User: The target is a cupin type-2 domain-containing protein from Actinomycetes, and the binder is a nanobody, numbered sequentially rather than by an antibody scheme.

Target: MSHFFTTPGAEDREFVLGQELRVKILTTGAETEGRHDLVDASQPAGSMTPLHLHTRYEERLWVLSGSVTVWAGSEEASLKSGDFATVPLHVPHAIKAGADGARLLNITSPAGFAELIARAATPARLADASTELDFERFLAVCTELGDVVLGPPGSTPADLDENGQLRTPPAPPAG

Starting design: EVQLVESGGGLVQAGGSLRLSCVASGISISNLILAWYRQPPGNERDWVATIQGDETKYADSVKGRFTVSRDNAKNTLYLQMNSLEPEDTATYYCWDMFQNIWGQGTLVTVSS

Predicted starting complex, target first:
């Protein structure tokens, strides 16, 4: 039988990364023999990814609804429904949802991001308003997949020095 | 609660060595992204070294003289500082990047 399928009764393909991202995996790397994966990602209003880069897969973003600001290398773009961006390998980037949040189709080639989600995120059926990101596991999986975290949410590529390190990291909270 | 506590600072003559420690509690350091920063008197914090997994990176001013490492069994990040110069005088801080948690700092004074 040829490989034709729709997202099957897909509760086992829905995940959350803490309160910052909800993901439905549409196509896994296994299903494409590593060529790509495909996820439907929702960022709540104002949420922002860590500053990061990928060393093993390229990322493509198609805005399905709402808006995001994307910082990638020296570029900044505001994207709304219908807009598209490609983030090449080794390019530091961050993605922040606008005031109404954002829903994105995220495509990676070769496959990578869906595996990060499946291994590091909380299945959506087990999540609630108190669910926190298991960041130790998240960082461990990032390391295994060649994903490099360069700064916490709020950092952009402009904050990096020539060595790829934050020039002035966020100040400690007032104590 | 996650805490980072530095120690090992002190007064040392130029050309000497010190090893700084950063002991973590409330979290395992084995998978964290950790860095050392330093703040010279009257100046801003400067990046010194970063460790993620087994990858290490160093500022040009310390490369070849300083080594960052971690001991997972002791839940401790180290900074071995050799061939110290008066310009290395600073308060040294360890930093957990993802959680944005800083230690209280340890003072290193290098005299000529």
């Amino acid at each position: 039988m040829s490989h034709f399928f729709t997202t099957p009764g897909a509760e086992d393909r829905e995940f959350v990364l803490g309160q910052e991202l909800r993901v439905k995996i549409l196509t896994t790397g296994a299903e494409t023999e590593g060529r790509h994966d495909l996820v439907d990602a929702s960022q709540p209003a104002g949420s922002m990814t860590p500053l990061h880069l990928h060393t093993r897969y390229e990322e493509r973003l198609w805005v399905l609804s709402g808006s995001v600001t994307v910082w990638a290398g020296s570029e900044e773009a505001s994207l709304k429904s219908g807009d598209f961006a490609t983030v090449p390998l080794h390019v530091p980037h961050a993605i922040k949802a606008g005031a109404d949040g954002a829903r994105l189709l995220n495509i990676t080639s070769p496959a990578g991001f869906a595996e990060l989600i499946a291994r590091a995120a909380t299945p959506a059926r087990l999540a609630d308003a108190s669910t926190e990101l298991d960041f130790e596991r998240f960082l461990a999986v990032c390391t295994e997949l060649g994903d490099v975290v360069l700064g916490p949410p709020g950092s952009t590529p402009a904050d990096l020095d020539e060595n790829g390190q934050l020039r002035t990291p966020p100040a400690p909270p007032a104590g | 609660e996650v805490q980072l506590v530095e120690s090992g600072g002190g007064l040392v003559q130029a050309g000497g060595s010190l090893r700084l420690s950063c002991v973590a509690s409330g979290i395992s350091i084995s998978n964290l992204i950790l860095a050392w920063y330093r703040q010279p008197p009257g100046n801003e914090r400067d990046w010194v070294a970063t460790i993620q997994g087994d990858e290490t990176k160093y500022a040009d001013s310390v490369k070849g003289r300083f080594t960052v490492s971690r001991d997972n069994a002791k839940n401790t990040l180290y900074l071995q500082m050799n061939s110290l110069e008066p310009e290395d005088t600073a308060t040294y801080y360890c930093w957990d990047m993802f959680q944005n948690i800083w230690g209280q700092g340890t003072l290193v004074t290098v005299s000529s």

How does the nanobody sit?

Reply: All structures and binding outcomes here are computed; none is measured. The binder's CDR1 lies along a target helix, meeting Phe135, Glu136 and Ala140. In CDR3, Phe98 nestles among the target's Pro50, Leu133, Phe135, Phe138 and Leu139, while Met97 rests on the strand from Val149 to Gly151. The binder's Tyr37, Trp47, Thr50, Trp95 and Trp102 hold a proline-rich target loop around Gln165 to Pro172. This design is the first parent, against which edits are compared.

User: Would Leu32Val in CDR1 with Asn100Tyr in CDR3 make the binder better?

Reply: Probably not; predicted binding is worse. Tyr100 reaches more target prolines than Asn100 and hydrogen-bonds to the backbone of Pro153. However, the shorter Val32 gives up the contact with target Phe135, as does the binder's Ile27. Lost helix packing may outweigh the gains, though either edit could be responsible.

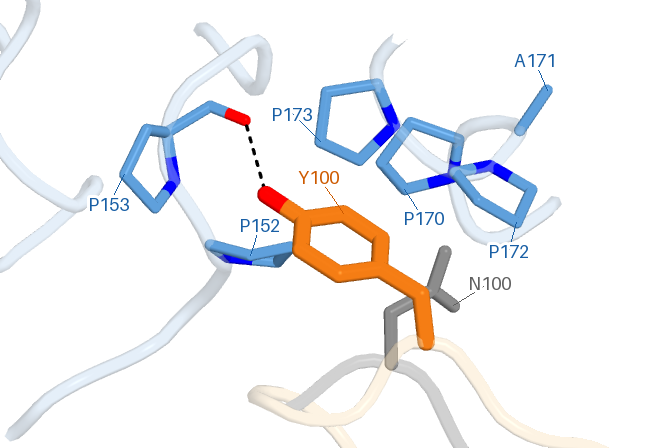
Asn100Tyr near Pro152, Pro153 and Pro170 to Pro173, with the old side chain gray, the new one orange and target residues blue. Here and below, any dashes link polar atoms that lie close in one sampled model; the text follows the consensus of the predictions, so the two can differ.

User: In the model, do Ile27Lys and Ser28Lys, both in CDR1, tighten or loosen the complex?

Reply: They loosen it. Ile27 lies against the target's Phe135 and Glu136, whereas Lys27 finds no lasting partner. Lys28 loses the backbone hydrogen bond to Glu136, and the binder's Leu32 leaves Phe135. A nearby acid evidently does not guarantee lysine a salt bridge.

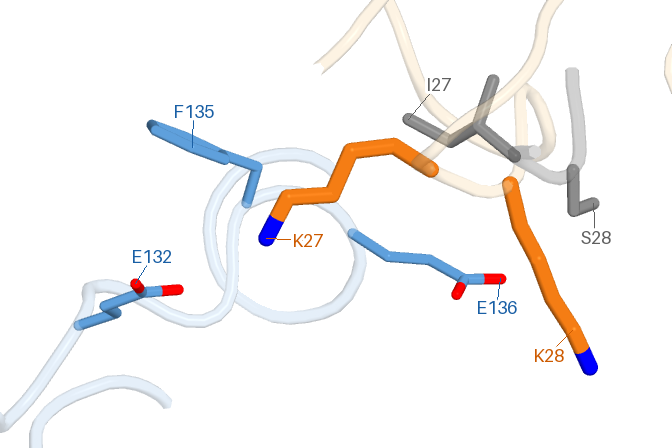
Ile27Lys and Ser28Lys beside target Glu132, Phe135 and Glu136.

User: Is Ser28Thr predicted to bind worse than the parent?

Reply: No, it is equivalent, and the parent stays. Thr28 only grazes target Glu136, without the backbone hydrogen bond of Ser28, which suggests that bond matters little.

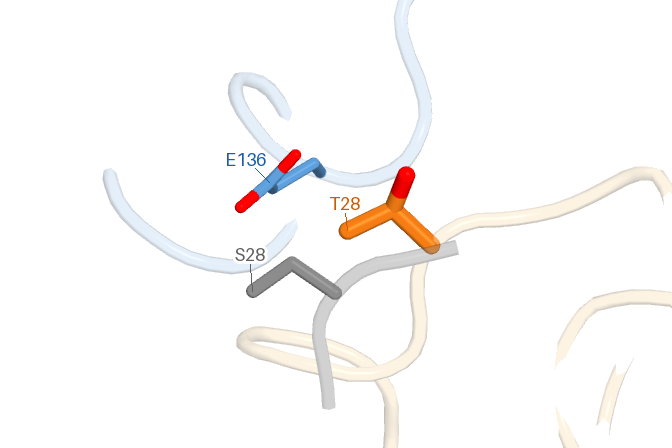
Ser28Thr beside target Glu136.

User: How do Ser28Tyr, Leu32Ile and the CDR2 edit Lys57Arg rate together: help, harm or neutral?

Reply: They hurt predicted binding. Tyr28 loses the bond to target Glu136, and Ile32 only skims Phe135, where leucine sits firmly. Arg57, like the lysine, stays at the fringe. The binder's Gln52 gains a hydrogen bond to the backbone of target Asp147, without rescuing the variant. Weaker packing at 32 is again a suspect, but it is not isolated.

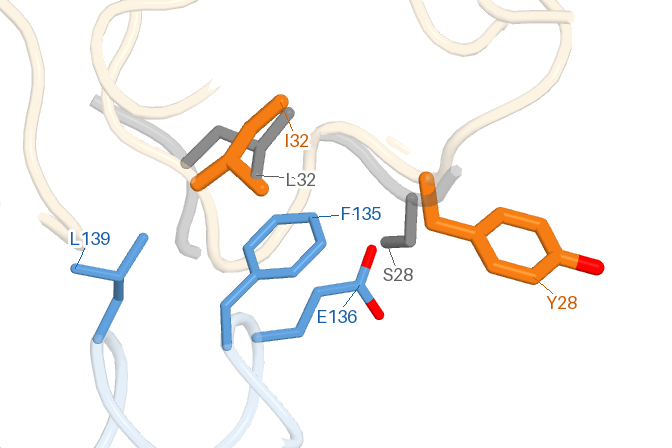
Leu32Ile and Ser28Tyr near target Phe135, Glu136 and Leu139.

User: Would Ser28Lys alone improve the binder?

Reply: Probably not; it looks unchanged in the prediction. Lys28 drops the backbone bond and merely brushes target Glu136. Since that is tolerated, the earlier double-lysine setback probably comes from replacing the greasy Ile27, or from the combination.

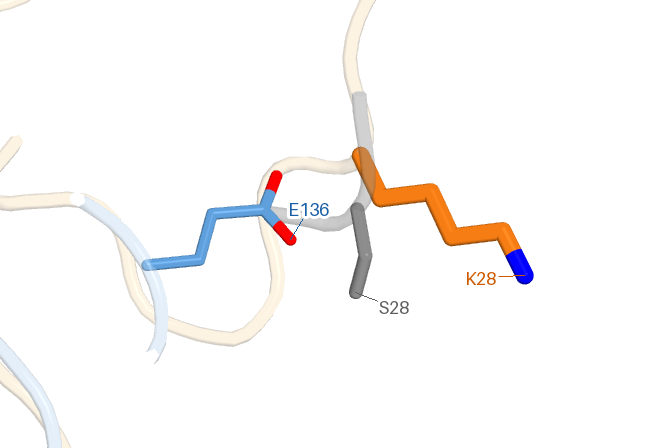
Ser28Lys beside target Glu136.

User: Does Ser28Ala tighten or loosen the modelled complex?

Reply: Neither. The bond to target Glu136 goes again, as does the contact between framework Arg45 and target Pro172. Position 28 seems to accept quite different side chains, and the starting design remains the parent.

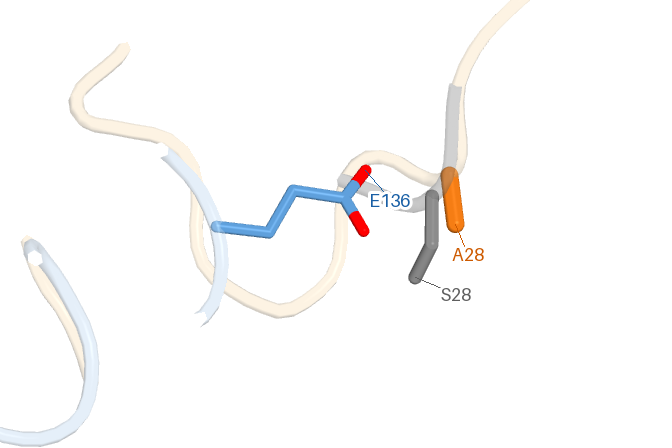
Ser28Ala beside target Glu136.

User: Is Ser28Tyr with the CDR3 edit Met97Phe expected to bind worse than the parent?

Reply: Yes, far worse. No reliable bound arrangement emerges, so there are no new contacts to read. A rigid ring may not fit where flexible Met97 follows the target's Val149, Leu150 and Gly151, although Tyr28 could share the blame.

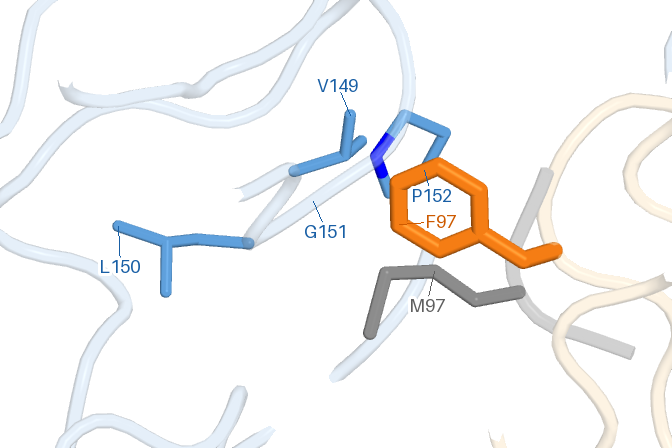
Met97Phe with target Val149, Leu150, Gly151 and Pro152.

User: How would you rate Ser28Thr with Met97Leu?

Reply: The pair helps predicted binding and becomes the parent. Thr28 here keeps the backbone bond to target Glu136, and Leu97 covers the same strand residues as methionine, while the binder's Arg45 leaves Pro172. Ser28Thr alone is neutral, so Met97Leu is the likelier cause. The contacts show no clear gain; perhaps the less flexible leucine costs less to hold in place.

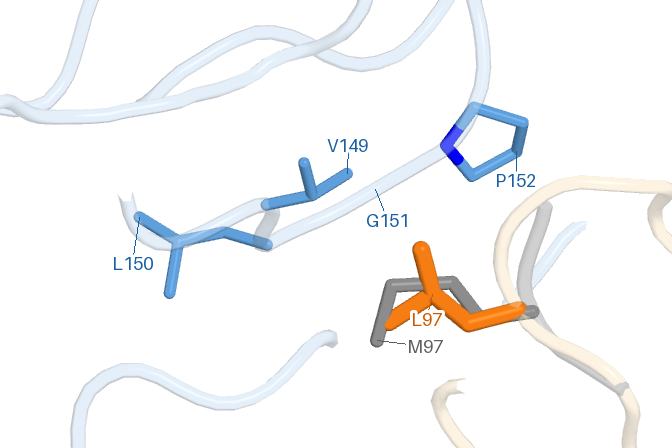
Met97Leu against target Val149, Leu150, Gly151 and Pro152.

User: Would Ile27Val with Asn100Tyr improve this new parent?

Reply: Probably not; the modelled binding is worse. Val27 keeps target Phe135 and adds Glu136, and the binder's Gln52 bonds to the backbone of Val149. But Tyr100 retains Pro152 without Asn100's contact with Pro170, and the binder's Trp95 loses Pro152. The large ring may disturb packing among the prolines, though the two edits cannot be separated.

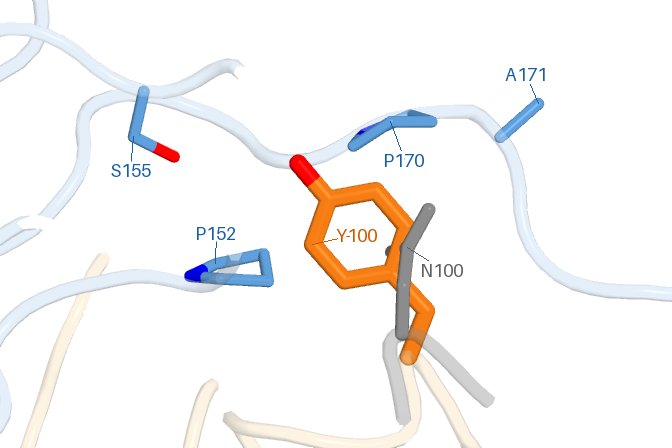
Asn100Tyr near target Pro152, Ser155, Pro170 and Ala171.

User: Do Thr28Ser and Asn31Leu in CDR1, together with Leu97Ile, tighten or loosen the predicted complex?

Reply: Neither, so they are not carried forward. Ser28 keeps the backbone bond to target Glu136, and position 31 shifts from Ala140 to Glu136. Ile97 holds only Gly151 of the strand, and the binder's Leu32 leaves Phe135. Gains elsewhere may compensate, including binder Arg45 against Pro172 and a bond from Gln52 to the backbone of Val149.

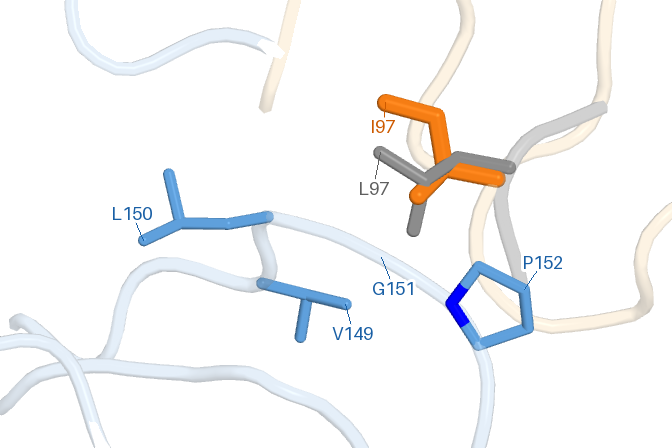
Leu97Ile against target Val149, Leu150, Gly151 and Pro152.

User: Is Ile33Leu in CDR1 with Asn100Tyr predicted to be worse than the parent?

Reply: Yes, by a wide margin. Leu33 still meets target Val149, but Tyr100 again lacks Pro170. The binder's Leu32 loses Phe135, Leu97 loses Leu150, and Phe98 trades Leu133 for Val149, suggesting a wider shift in the hydrophobic core. Every variant with Tyr100 so far falls behind, though each carries another edit.

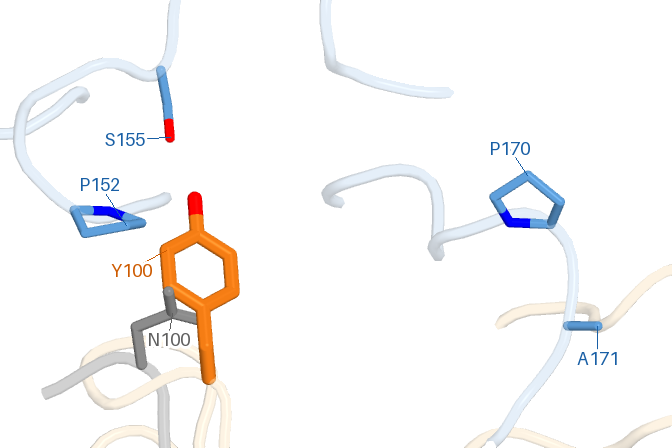
Asn100Tyr with target Pro152, Ser155, Pro170 and Ala171.

User: Rate Leu97Glu with Phe98Ile: helps, hurts or neutral?

Reply: The pair hurts predicted binding badly, and the model cannot place the binder with confidence. Glutamate would bring a charge to the nonpolar strand that Leu97 covers, while isoleucine reshapes the side chain in the pocket around target Phe135. Either could contribute.

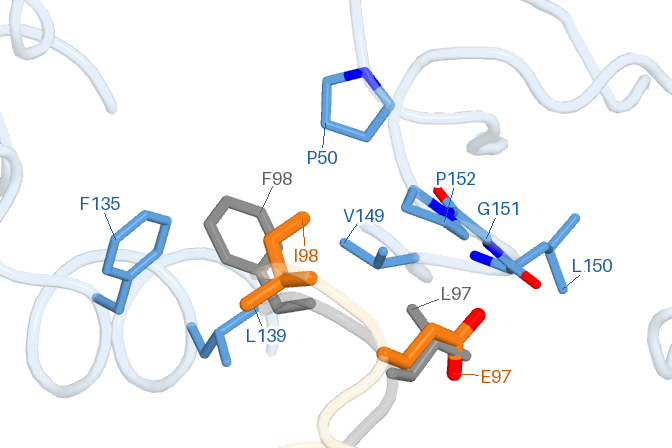
Phe98Ile and Leu97Glu with target Pro50, Phe135, Leu139 and Val149 to Pro152.

User: Would Leu97Asp on its own make the binder better?

Reply: Probably not; the prediction is far worse, again without a trustworthy complex. This time position 97 is isolated. Burying a carboxylate against the target's Val149, Leu150 and Gly151 would strip away its water with no positive partner in return, which may also explain the glutamate result.

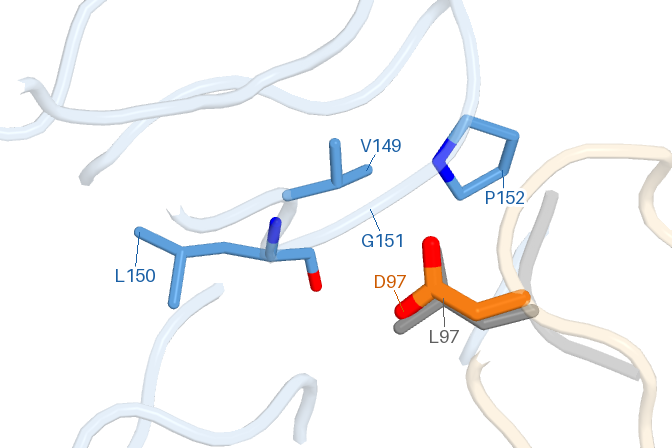
Leu97Asp with target Val149, Leu150, Gly151 and Pro152.

User: In the model, does Phe98Leu tighten or loosen the complex?

Reply: It tightens it greatly, and this variant becomes the parent. Leu98 gives up target Leu133 but keeps Pro50, Phe135, Phe138 and Leu139. Meanwhile, the binder's Ser30 and Asn31 gain hydrogen bonds to Glu136, and Leu32 settles against that residue. A smaller hydrophobic side chain may fit the pocket more comfortably, letting CDR1 close on the helix.

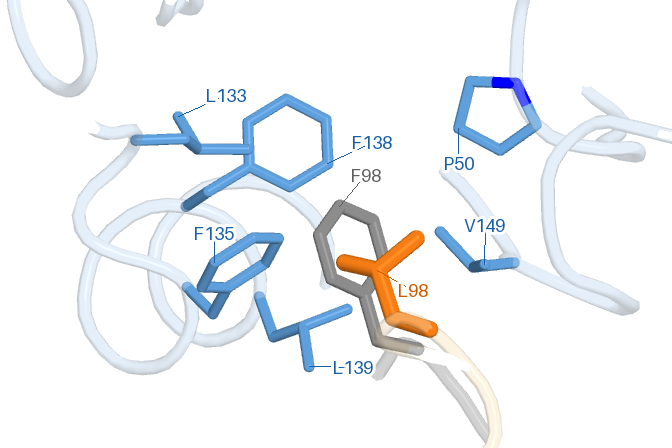
Phe98Leu among target Pro50, Leu133, Phe135, Phe138, Leu139 and Val149.

User: Is Leu32Trp expected to bind worse than that parent?

Reply: Yes, much worse. Trp32 keeps target Phe135 and trades Glu136 for Leu139, while the binder's Leu97 picks up Val149. These contacts hardly explain so large a drop. The bulky indole may spoil the fit against the helix, and the valine and isoleucine variants also suggest that leucine's shape matters here.

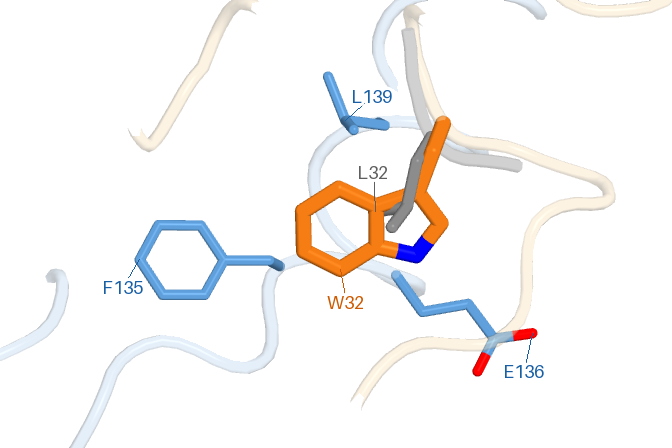
Leu32Trp beside target Phe135, Glu136 and Leu139.

User: What is the rating for Gly53Ile, in CDR2?

Reply: It is neutral in the prediction, so the parent stays. Gly53 has no lasting hold on the target, whereas Ile53 reaches Thr143 on the helix, and the binder's Asn100 adds Pro173. These peripheral contacts seem to be worth little by themselves.

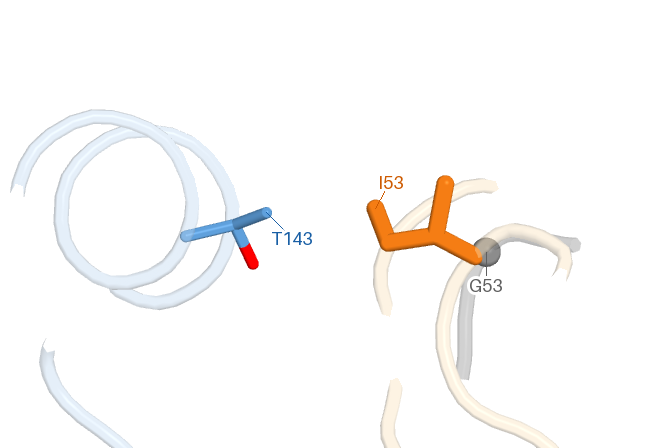
Gly53Ile beside target Thr143.

User: Would Thr28Val and Ser30Asp in CDR1, combined with Gly53Ile, make the binder better?

Reply: Probably, yes; predicted binding improves, and all three are kept. Val28 leans on target Glu136 as threonine does, and Ile53 again meets Thr143. Asp30 replaces a hydrogen bond to Glu136 with a negative charge beside it, which ought to repel, so the contacts do not explain the gain. Gly53Ile alone is neutral, leaving the CDR1 edits or the combination as the likely source.

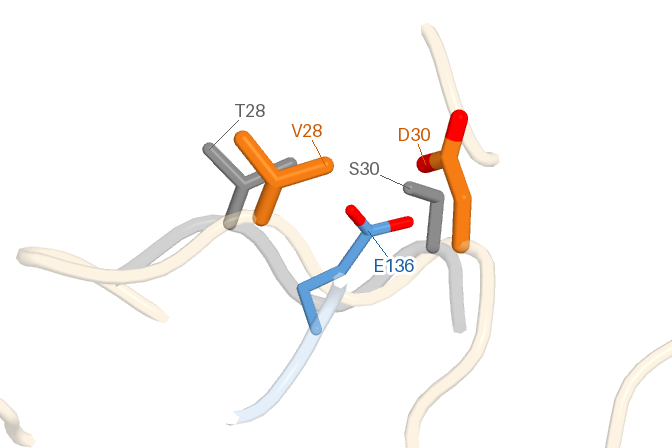
Ser30Asp and Thr28Val beside target Glu136.

User: Which design comes out best, and what does this target want?

Reply: That last variant does, with a confidently modelled interface and far better predicted binding than the start. It carries Ser28Val, Ser30Asp, Gly53Ile, Met97Leu and Phe98Leu.

Final design: EVQLVESGGGLVQAGGSLRLSCVASGIVIDNLILAWYRQPPGNERDWVATIQIDETKYADSVKGRFTVSRDNAKNTLYLQMNSLEPEDTATYYCWDLLQNIWGQGTLVTVSS

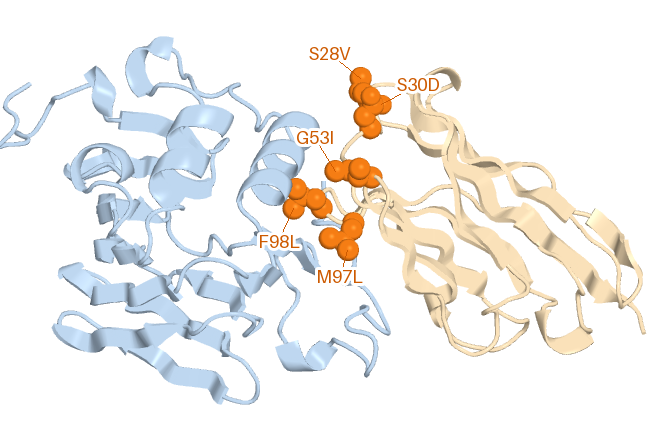
The whole final complex, with the target pale blue, the binder pale orange and side chains that differ from the start as orange spheres.

The predictions favor medium-sized aliphatic side chains at the centre of the interface. Leucine at binder position 98 suits the pocket of Pro50, Phe135, Phe138 and Leu139, and gives the clearest single gain. Leucine at 97 suits the strand around Leu150 and Gly151. Along the helix, they favor keeping Leu32 and Ile33, with Asn31 hydrogen-bonding to target Glu136, while position 28 is permissive.

On the proline-rich side, the compact, polar Asn100 bonds to the backbone of target Pro170 and Ala171. The binder's Tyr37, Trp47, Thr50, Trp95 and Trp102 hold Gln165, Leu166 and Pro169 from start to finish, though no round tests them.

The predictions argue most clearly against an acid at 97 and tryptophan at 32. Phenylalanine at 97, tyrosine at 100 and lysine at 27 also look unfavorable, but appear only alongside other edits. Overall, they favor a snug hydrophobic fit over extra bulk.